Editing a nanobody against an AraC-type DNA-binding protein

The target is an AraC-type DNA-binding protein from Chitinophaga sp. CF418.

Target sequence, possibly a single domain: MELIEITSGTMVGFQSGFVHPDLKILRKLNHLVEIHFKENKAEAFYSEQLGISIKVLNKFLRTYKNTTLHKYIQNRVHAEAISLLIGTIVPIKLIAYELGYSDPAYFNRKFLKREQCTPRNFRGKNSLLK

Starting nanobody, numbered sequentially rather than by an antibody scheme: DVQLQESGGGLVQAGGSLRLSCAASGSLSSMYVVGWWRQAPGKEREFVARIFQNGDIGLADSVKGRFTISIDSAENTLALQMNRLKPEDTAVYYCFALRGNQYWGQGTQVTVSS

Predicted structure:
């Protein structure tokens, strides 16, 4: 027996057909960050590409993602760092360069602050390679 | 702390299918890695499938083409679809998540009879 879970309100169906314009902007931002996050960490780059001020982008991100544009970009960079650390044998210095840092020591300090351990130790504990 | 609870294990004939599910008390999309490991009697725990936070999916060679891993964001569950099951797939299957800590479920038994 198939149950069609038509929720009991036509109002729910009404609202489910509407895509809020702010969500469309957030999808475009996500796409741009996915393409550019290694080479461009500046908020101004994303603001310019979208034609939307940093202030407005921060309002959208605070509302829908509980974050800021700066944190959104940095979180994506960090997720890539984690993937490279636990999924590859790429030397840590080269990971920093791959992520667009000119100074591996700066990458190491940022990572240590976020994870409370060095990239080297994080890899040692968590590598998924066999 | 994140708690992981597996379900969907059981006894199935060779060639059959099972779908494992893992419910999480914390957001799976915020994890750096989520995945499935398994342990057969007398063997070490071995990798089956994982998803990185960046969306990259990896599968063990022994299950490629037969198993599929996915996240249901709305239900906050991790799934493993296991098709064309073989007796050598018999194991306890563990849900895994990584953030600052590693989190493991208690495991669910999958038994594939000849």
């Amino acid at each position: 027996m198939e149950l069609i879970e038509i929720t009991s309100g036509t109002m729910v169906g009404f609202q489910s057909g509407f895509v809020h314009p702010d969500l469309k902007i957030l999808r475009k931002l996500n796409h741009l960050v996915e393409i550019h996050f290694k080479e461009n960490k500046a908020e101004a780059f994303y603001s310019e590409q979208l034609g939307i001020s940093i202030k407005v982008l921060n309002k959208f991100l605070r509302t829908y993602k509980n974050t800021t544009l700066h944190k959104y970009i940095q979180n994506r960079v960090h997720a890539e760092a984690i993937s490279l650390l636990i999924g590859t044998i790429v030397p840590i210095k080269l990971i920093a360069y791959e992520l667009g840092y000119s100074d591996p020591a700066y990458f190491n300090r940022k990572f240590l602050k976020r994870e409370q351990c060095t990239p080297r130790n994080f890899r040692g504990k968590n590598s998924l390679l066999k | 702390d994140v708690q992981l609870q597996e379900s969907g294990g059981g006894l199935v004939q060779a060639g059959g299918s099972l779908r494992l599910s893992c419910a999480a008390s914390g957001s799976l999309s915020s994890m750096y890695v989520v995945g499935w490991w398994r342990q057969a009697p007398g063997k070490e725990r071995e990798f089956v499938a994982r998803i990185f936070q960046n969306g990259d999916i990896g599968l063990a060679d022994s299950v490629k083409g037969r198993f599929t891993i996915s996240i249901d964001s709305a239900e906050n569950t991790l799934a493993l679809q296991m098709n064309r099951l073989k007796p050598e797939d018999t194991a306890v299957y563990y849900c895994f998540a990584l953030r600052g800590n590693q989190y493991w479920g208690q495991g669910t038994q999958v038994t594939v009879s000849s």

Every structure and outcome here is a computed prediction, with nothing measured in a lab.

1. Q: With the starting nanobody as the template, what do Y32N in CDR1 and Q53W in CDR2 do? A: Computed binding goes down. In the template, Y32 lies against target H78, I82, E115 and F122 and hydrogen-bonds to E115, while Q53 rests on target A79. The mutant cannot be placed reliably. Losing a broad ring at 32 or adding one at 53 could be responsible.

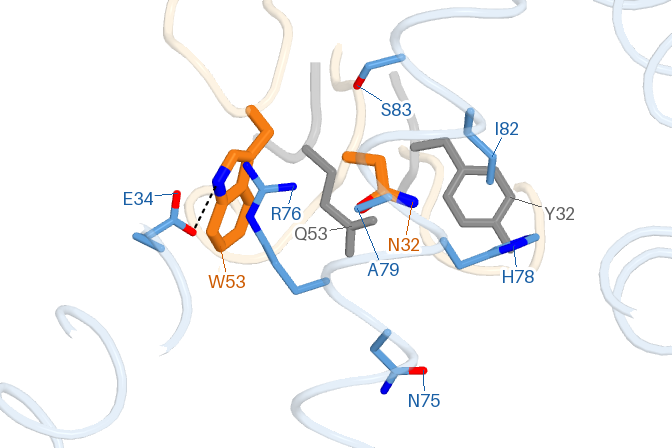
Y32N and Q53W near target H78, A79 and I82, with old side chains gray, new ones orange and target residues blue. Here and below, any dashes link polar atoms that lie close in one sampled model; some don't hold up in repeat predictions, and the text doesn't count them.

2. Q: What happens with G58D in CDR2? A: The mutant is expected to be a stronger binder. Neither glycine nor aspartate holds a steady contact here, so the effect seems indirect. The nanobody shifts and its D56 gains a hydrogen bond to target S83, while V33 leaves target I86 and F52 leaves target L128. This mutant becomes the template.

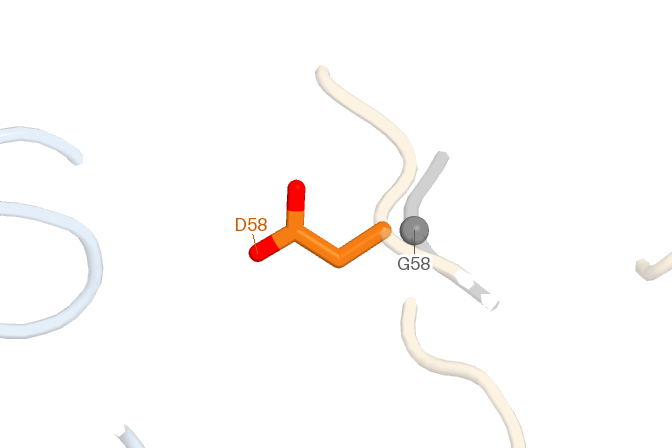
G58D, with no target residue near enough to draw.

3. Q: How does the CDR1 pair S30D and Y32W fare? A: It brings a predicted gain, and both edits are kept. W32 gives up the tyrosine's contacts with target H78 and E115, retains I82 and F122, and adds I86 and N126. The larger ring plausibly suits this mostly nonpolar patch. Position 30 has no steady contact before or after, though its share cannot be separated.

As the pose moves, binder V33 regains target I86, and N54 packs against target E80 and forms a backbone hydrogen bond to S83. Binder D56 loses its bond to target S83, and binder L98 and Q102 lose their contacts with target N126.

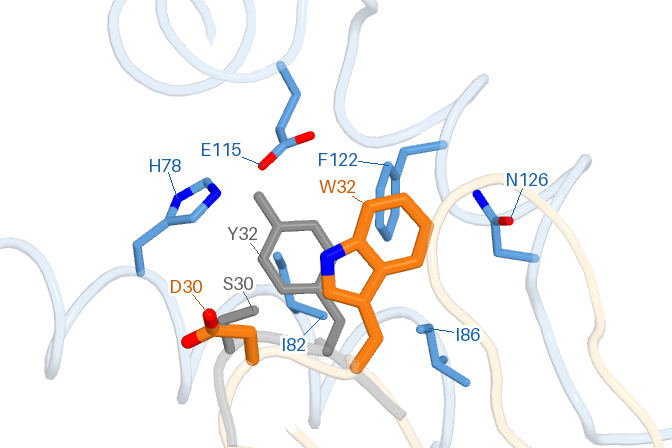
Y32W and S30D, shown with target H78, I82, I86, E115, F122 and N126.

4. Q: What follows from F52I in CDR2 together with L98N in CDR3? A: A large predicted loss follows. The template's F52 covers target S83, I86 and G87, and its L98 meets target I86 and L128. No dependable pose emerges for the mutant. One edit shrinks a nonpolar side chain and the other makes one polar, so either may weaken the packing around target I86.

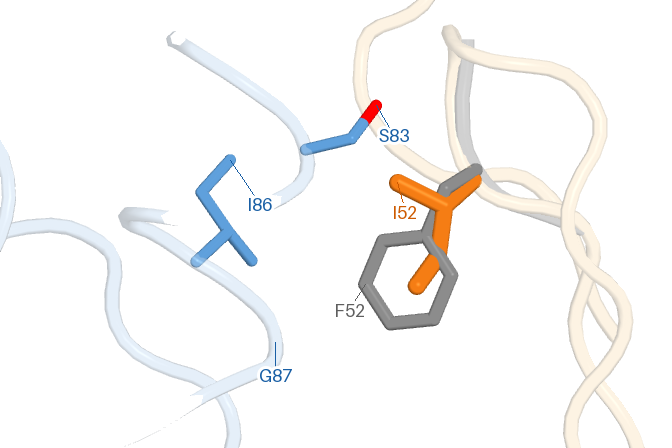
F52I laid onto the template's pose, beside target S83, I86 and G87.

5. Q: What about R50M and Q53L, both in CDR2? A: The pair is expected to hurt badly. R50 had packed against target L128 and Q53 against target A79, and the mutant's placement is uncertain. Both new side chains are nonpolar, like those partners, so matching nonpolar with nonpolar does not appear to be enough.

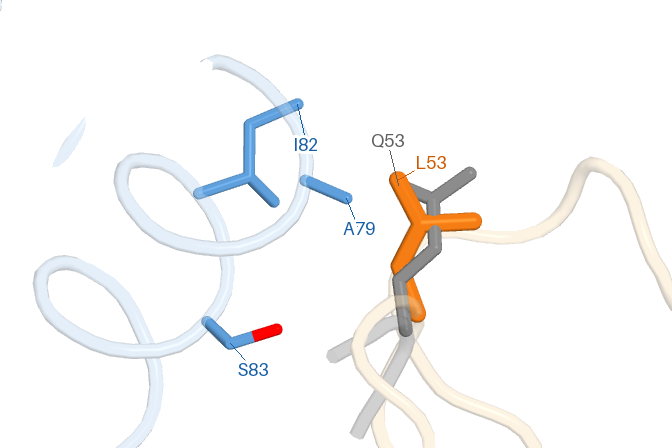
Q53L beside target A79, I82 and S83.

6. Q: Suppose W32Y restores the CDR1 tyrosine while Q53Y adds another in CDR2? A: Computed binding drops sharply, leaving no trustworthy pose. The edits replace the tryptophan that spans target I82, I86, F122 and N126 and put a ring where Q53 met target A79. Earlier templates dock with Y32, which casts some suspicion on Y53, but this mutant does not separate them.

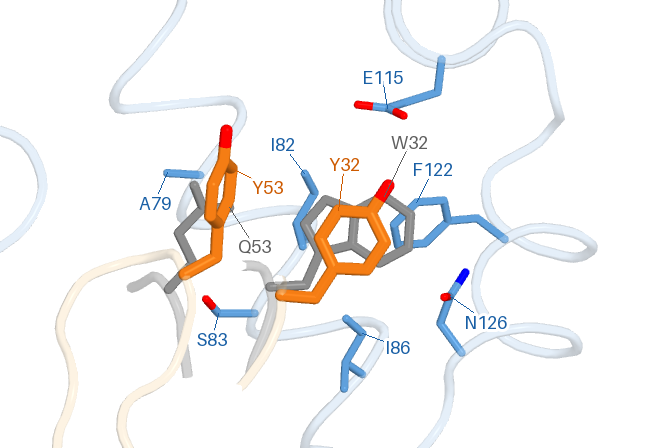
W32Y and Q53Y with target residues including A79, I82, I86 and F122.

7. Q: What comes of Q53I and D56N in CDR2? A: They are predicted to stabilize the complex greatly, and the mutant becomes the template. I53 keeps the glutamine's contact with target A79 and adds I82. Its compact, branched side chain may fit this nonpolar stretch of helix closely. Position 56 makes no steady contact in either form, but D56N removes a negative charge and could share the credit.

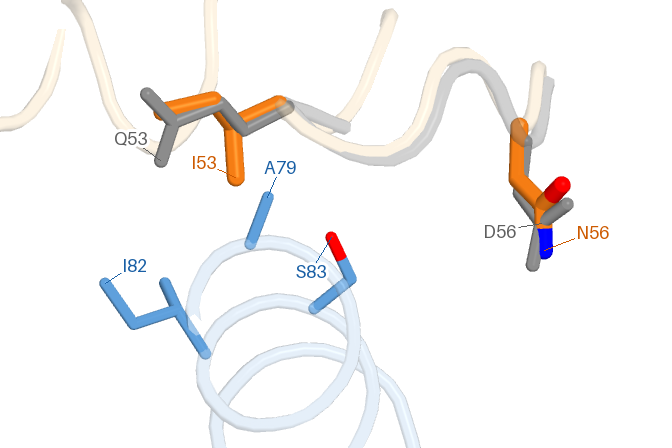
Q53I and D56N, shown with target A79, I82 and S83.

8. Q: How does F96W in CDR3 change things? A: This mutant is expected to be a much weaker binder. Both rings pack against target L128. Elsewhere, binder F52 gains a contact with that leucine, while W32 loses target I86. The extra bulk may disturb neighboring packing, though such modest changes do not fully explain the size of the loss.

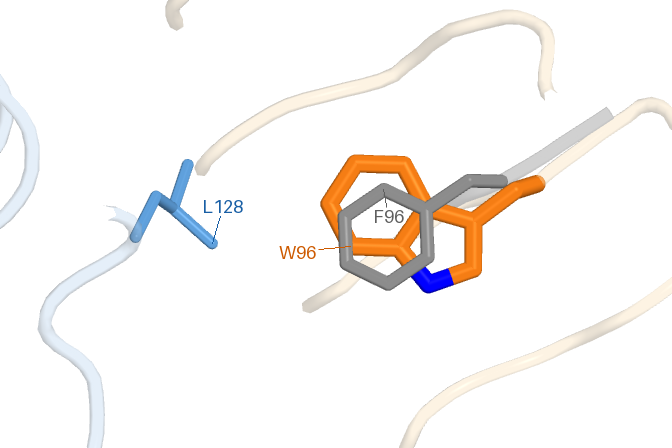
F96W next to target L128.

9. Q: What is the effect of W32Y in CDR1 combined with I53R in CDR2? A: It is a heavy predicted loss, and the mutant finds no convincing pose. In the template, W32 and I53 both touch target I82, with W32 also reaching I86, F122 and N126, and I53 reaching A79. A smaller ring and a long, charged side chain probably cover this surface less well.

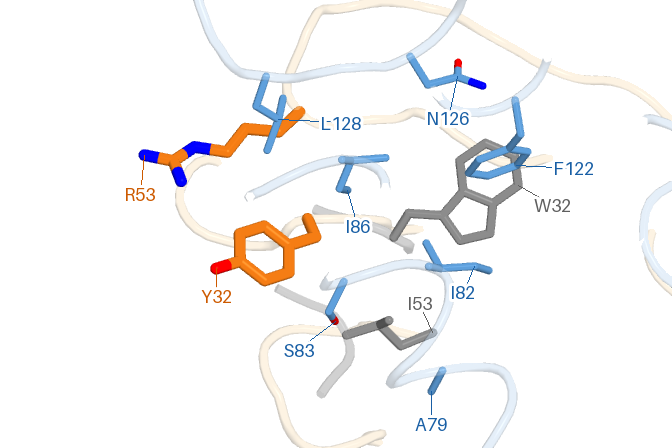
W32Y and I53R with target residues including A79, I82, I86 and F122.

10. Q: And I53Y alone, in CDR2? A: Computed binding falls steeply. The isoleucine's fit against target A79 and I82 gives way to an uncertain placement. Because W32 remains, this mutant shows that tyrosine at 53 is enough to cause a predicted loss, perhaps because its ring is too large to sit against the helix.

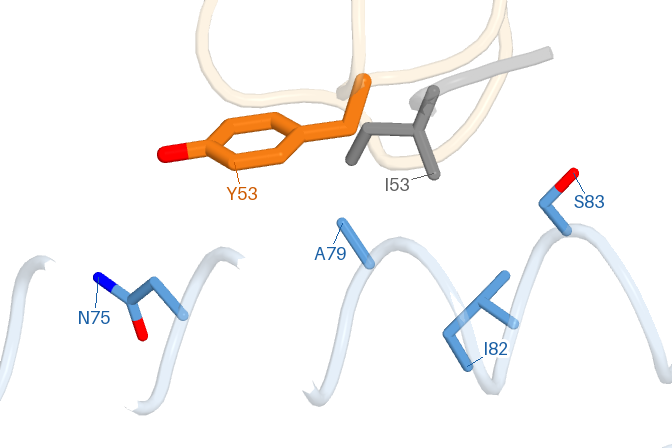
I53Y beside target N75, A79, I82 and S83.

11. Q: What does the single CDR2 edit R50L do? A: It is predicted to destabilize the complex severely. R50 packs against target L128, whereas L50 only grazes it, and the nanobody shifts. Arginine's long chain and flat end can offer a packing surface, which the shorter leucine seems unable to replace.

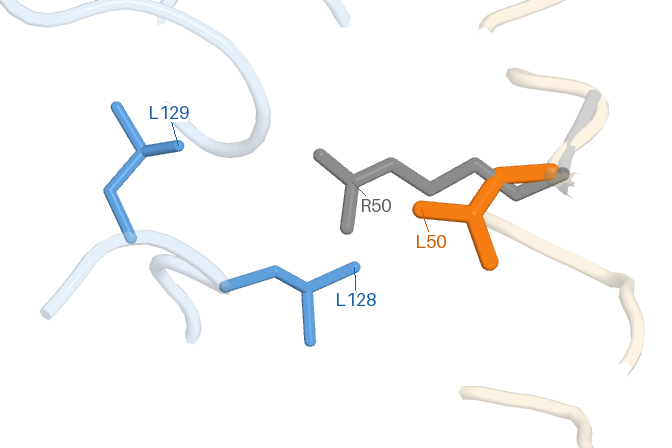
R50L near target L128 and L129.

12. Q: How does R50K in CDR2 fare alongside G100Y in CDR3? A: The combination is expected to hurt a great deal. Lysine preserves the positive charge but hardly reaches target L128, and the pose moves. Y100 hydrogen-bonds to target E115, where glycine had only brushed target N126, yet the new bond does not rescue the mutant. Arginine's shape may matter beyond its charge, although either edit could contribute.

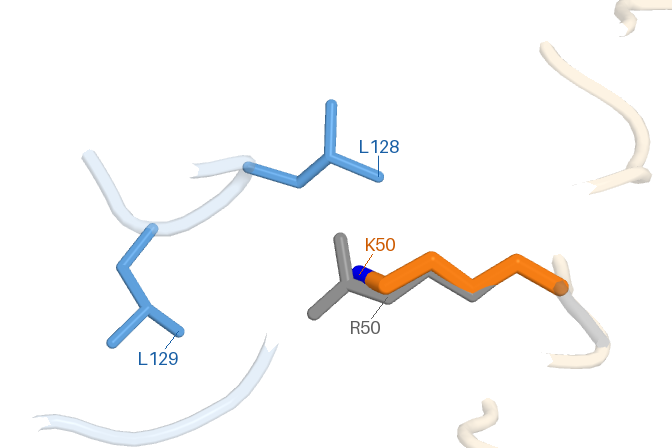
R50K near target L128 and L129.

13. Q: What happens when G100L is the only edit, in CDR3? A: Computed binding goes far down. A faint contact with target N126 is traded for an equally faint one with target K125, which does not explain the result. Glycine can adopt backbone angles that other residues resist, and the loop may depend on that freedom.

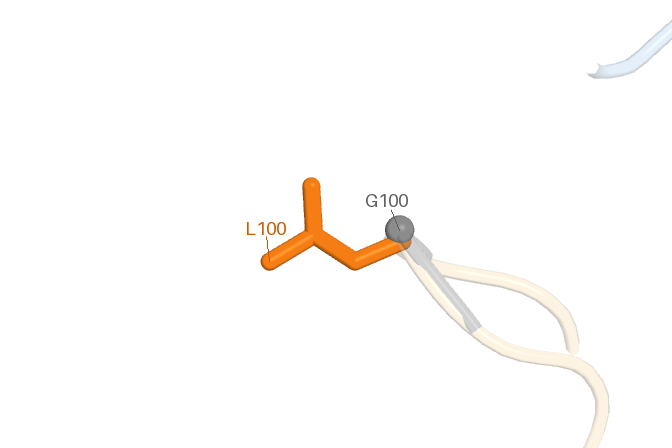
G100L, with no target residue close enough to show.

14. Q: What do F52M and N54D do in CDR2? A: They make for a far weaker predicted binder, with no reliable pose. Methionine removes the flat ring that lay over target S83, I86 and G87. N54 had packed against and hydrogen-bonded to target E80 and S83. Aspartate lacks its side-chain hydrogen donor and would bring a negative charge beside E80. Either change is a plausible cause.

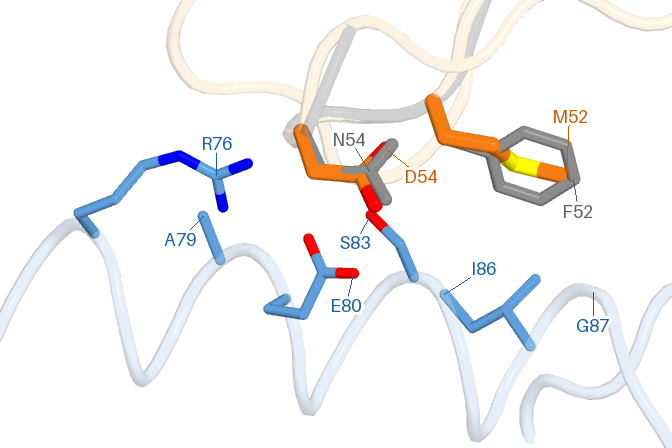
N54D and F52M laid onto the template's pose, with target residues including E80, S83, I86 and G87.

15. Q: What about I53T in CDR2 with L98V in CDR3? A: The predicted loss is large, and the mutant's position on the target is unclear. Threonine is branched like isoleucine but offers less nonpolar surface to target A79 and I82. Valine is shorter than the leucine that reached target I86 and L128. Trimming either may loosen the fit.

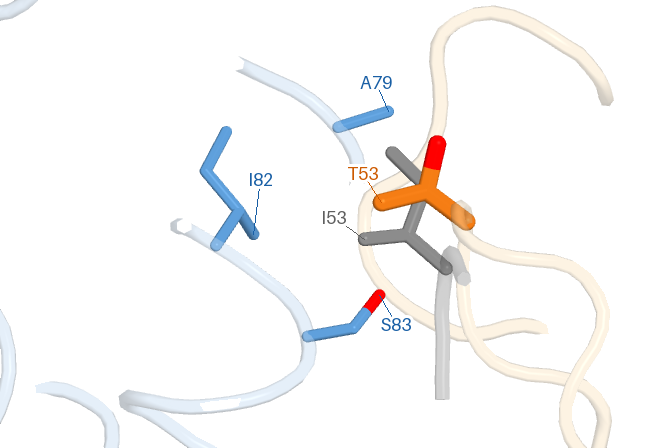
I53T beside target A79, I82 and S83.

16. Q: How does I53R in CDR2 do by itself? A: It is expected to hurt severely. The template's packing on target A79 and I82 is replaced by no dependable pose, even with W32 present. This edit could therefore account for the loss in mutant 9, probably because a long, charged side chain suits this nonpolar spot poorly.

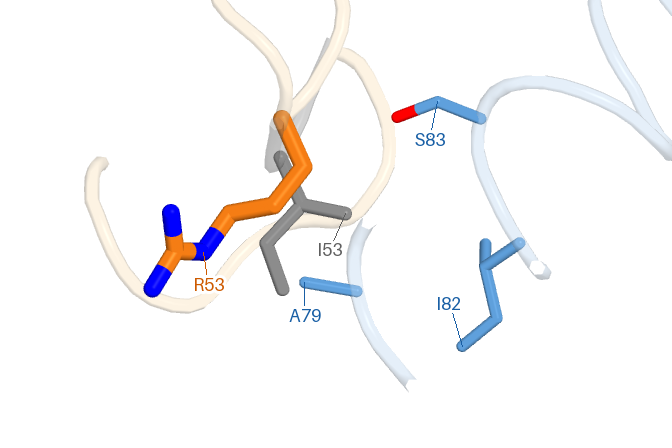
I53R beside target A79, I82 and S83.

17. Q: What results from F52G in CDR2 and G100R in CDR3? A: The edits are predicted to destabilize the complex greatly, and the mutant cannot be placed with confidence. F52G removes the whole side chain that covered target S83, I86 and G87. G100R swaps a glycine that barely met target N126 for a large, charged residue. Lost packing and a constrained loop could both play a part.

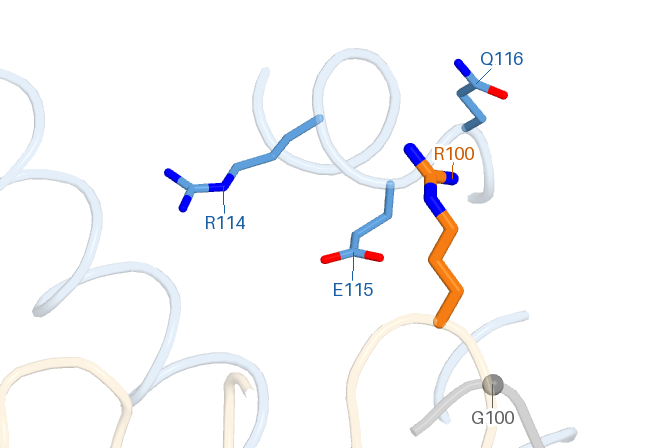
G100R near target R114, E115 and Q116.

The best design is mutant 7, which carries S30D, Y32W, Q53I, D56N and G58D. It has a confidently modelled interface and is expected to be a much stronger binder than the starting nanobody.

Final sequence: DVQLQESGGGLVQAGGSLRLSCAASGSLSDMWVVGWWRQAPGKEREFVARIFINGNIDLADSVKGRFTISIDSAENTLALQMNRLKPEDTAVYYCFALRGNQYWGQGTQVTVSS

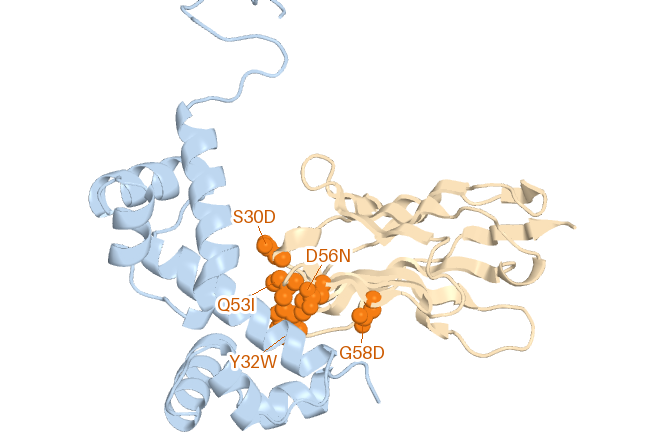
The final complex, with the target pale blue, the binder pale orange and side chains that differ from the start as orange spheres.

The predictions favor a binder that covers the target's helical surface from A79 to G87, along with F122, N126 and the loop residue L128. On the binder, they favor tryptophan at 32 to span target I82, I86, F122 and N126, isoleucine at 53 against A79 and I82, and phenylalanine at 52 over S83, I86 and G87. Binder V33 and L98 supply nonpolar packing to target I86 and L128, and binder R50 and F96 also pack against L128. Binder N54 provides a neutral amide for hydrogen bonds to target E80 and S83. Aspartate at binder position 58 is favored too, apparently indirectly.

The clearest edits to avoid, each a large predicted loss by itself, are tyrosine or arginine at binder position 53, leucine at 50 or 100, and tryptophan at 96. Replacements for binder F52, N54 and L98 also fare poorly, but appear only in pairs, so those warnings are less certain. Overall, the predictions favor closely fitted, mostly nonpolar packing with a few hydrogen bonds beside it, and even a chemically similar side chain can spoil that fit.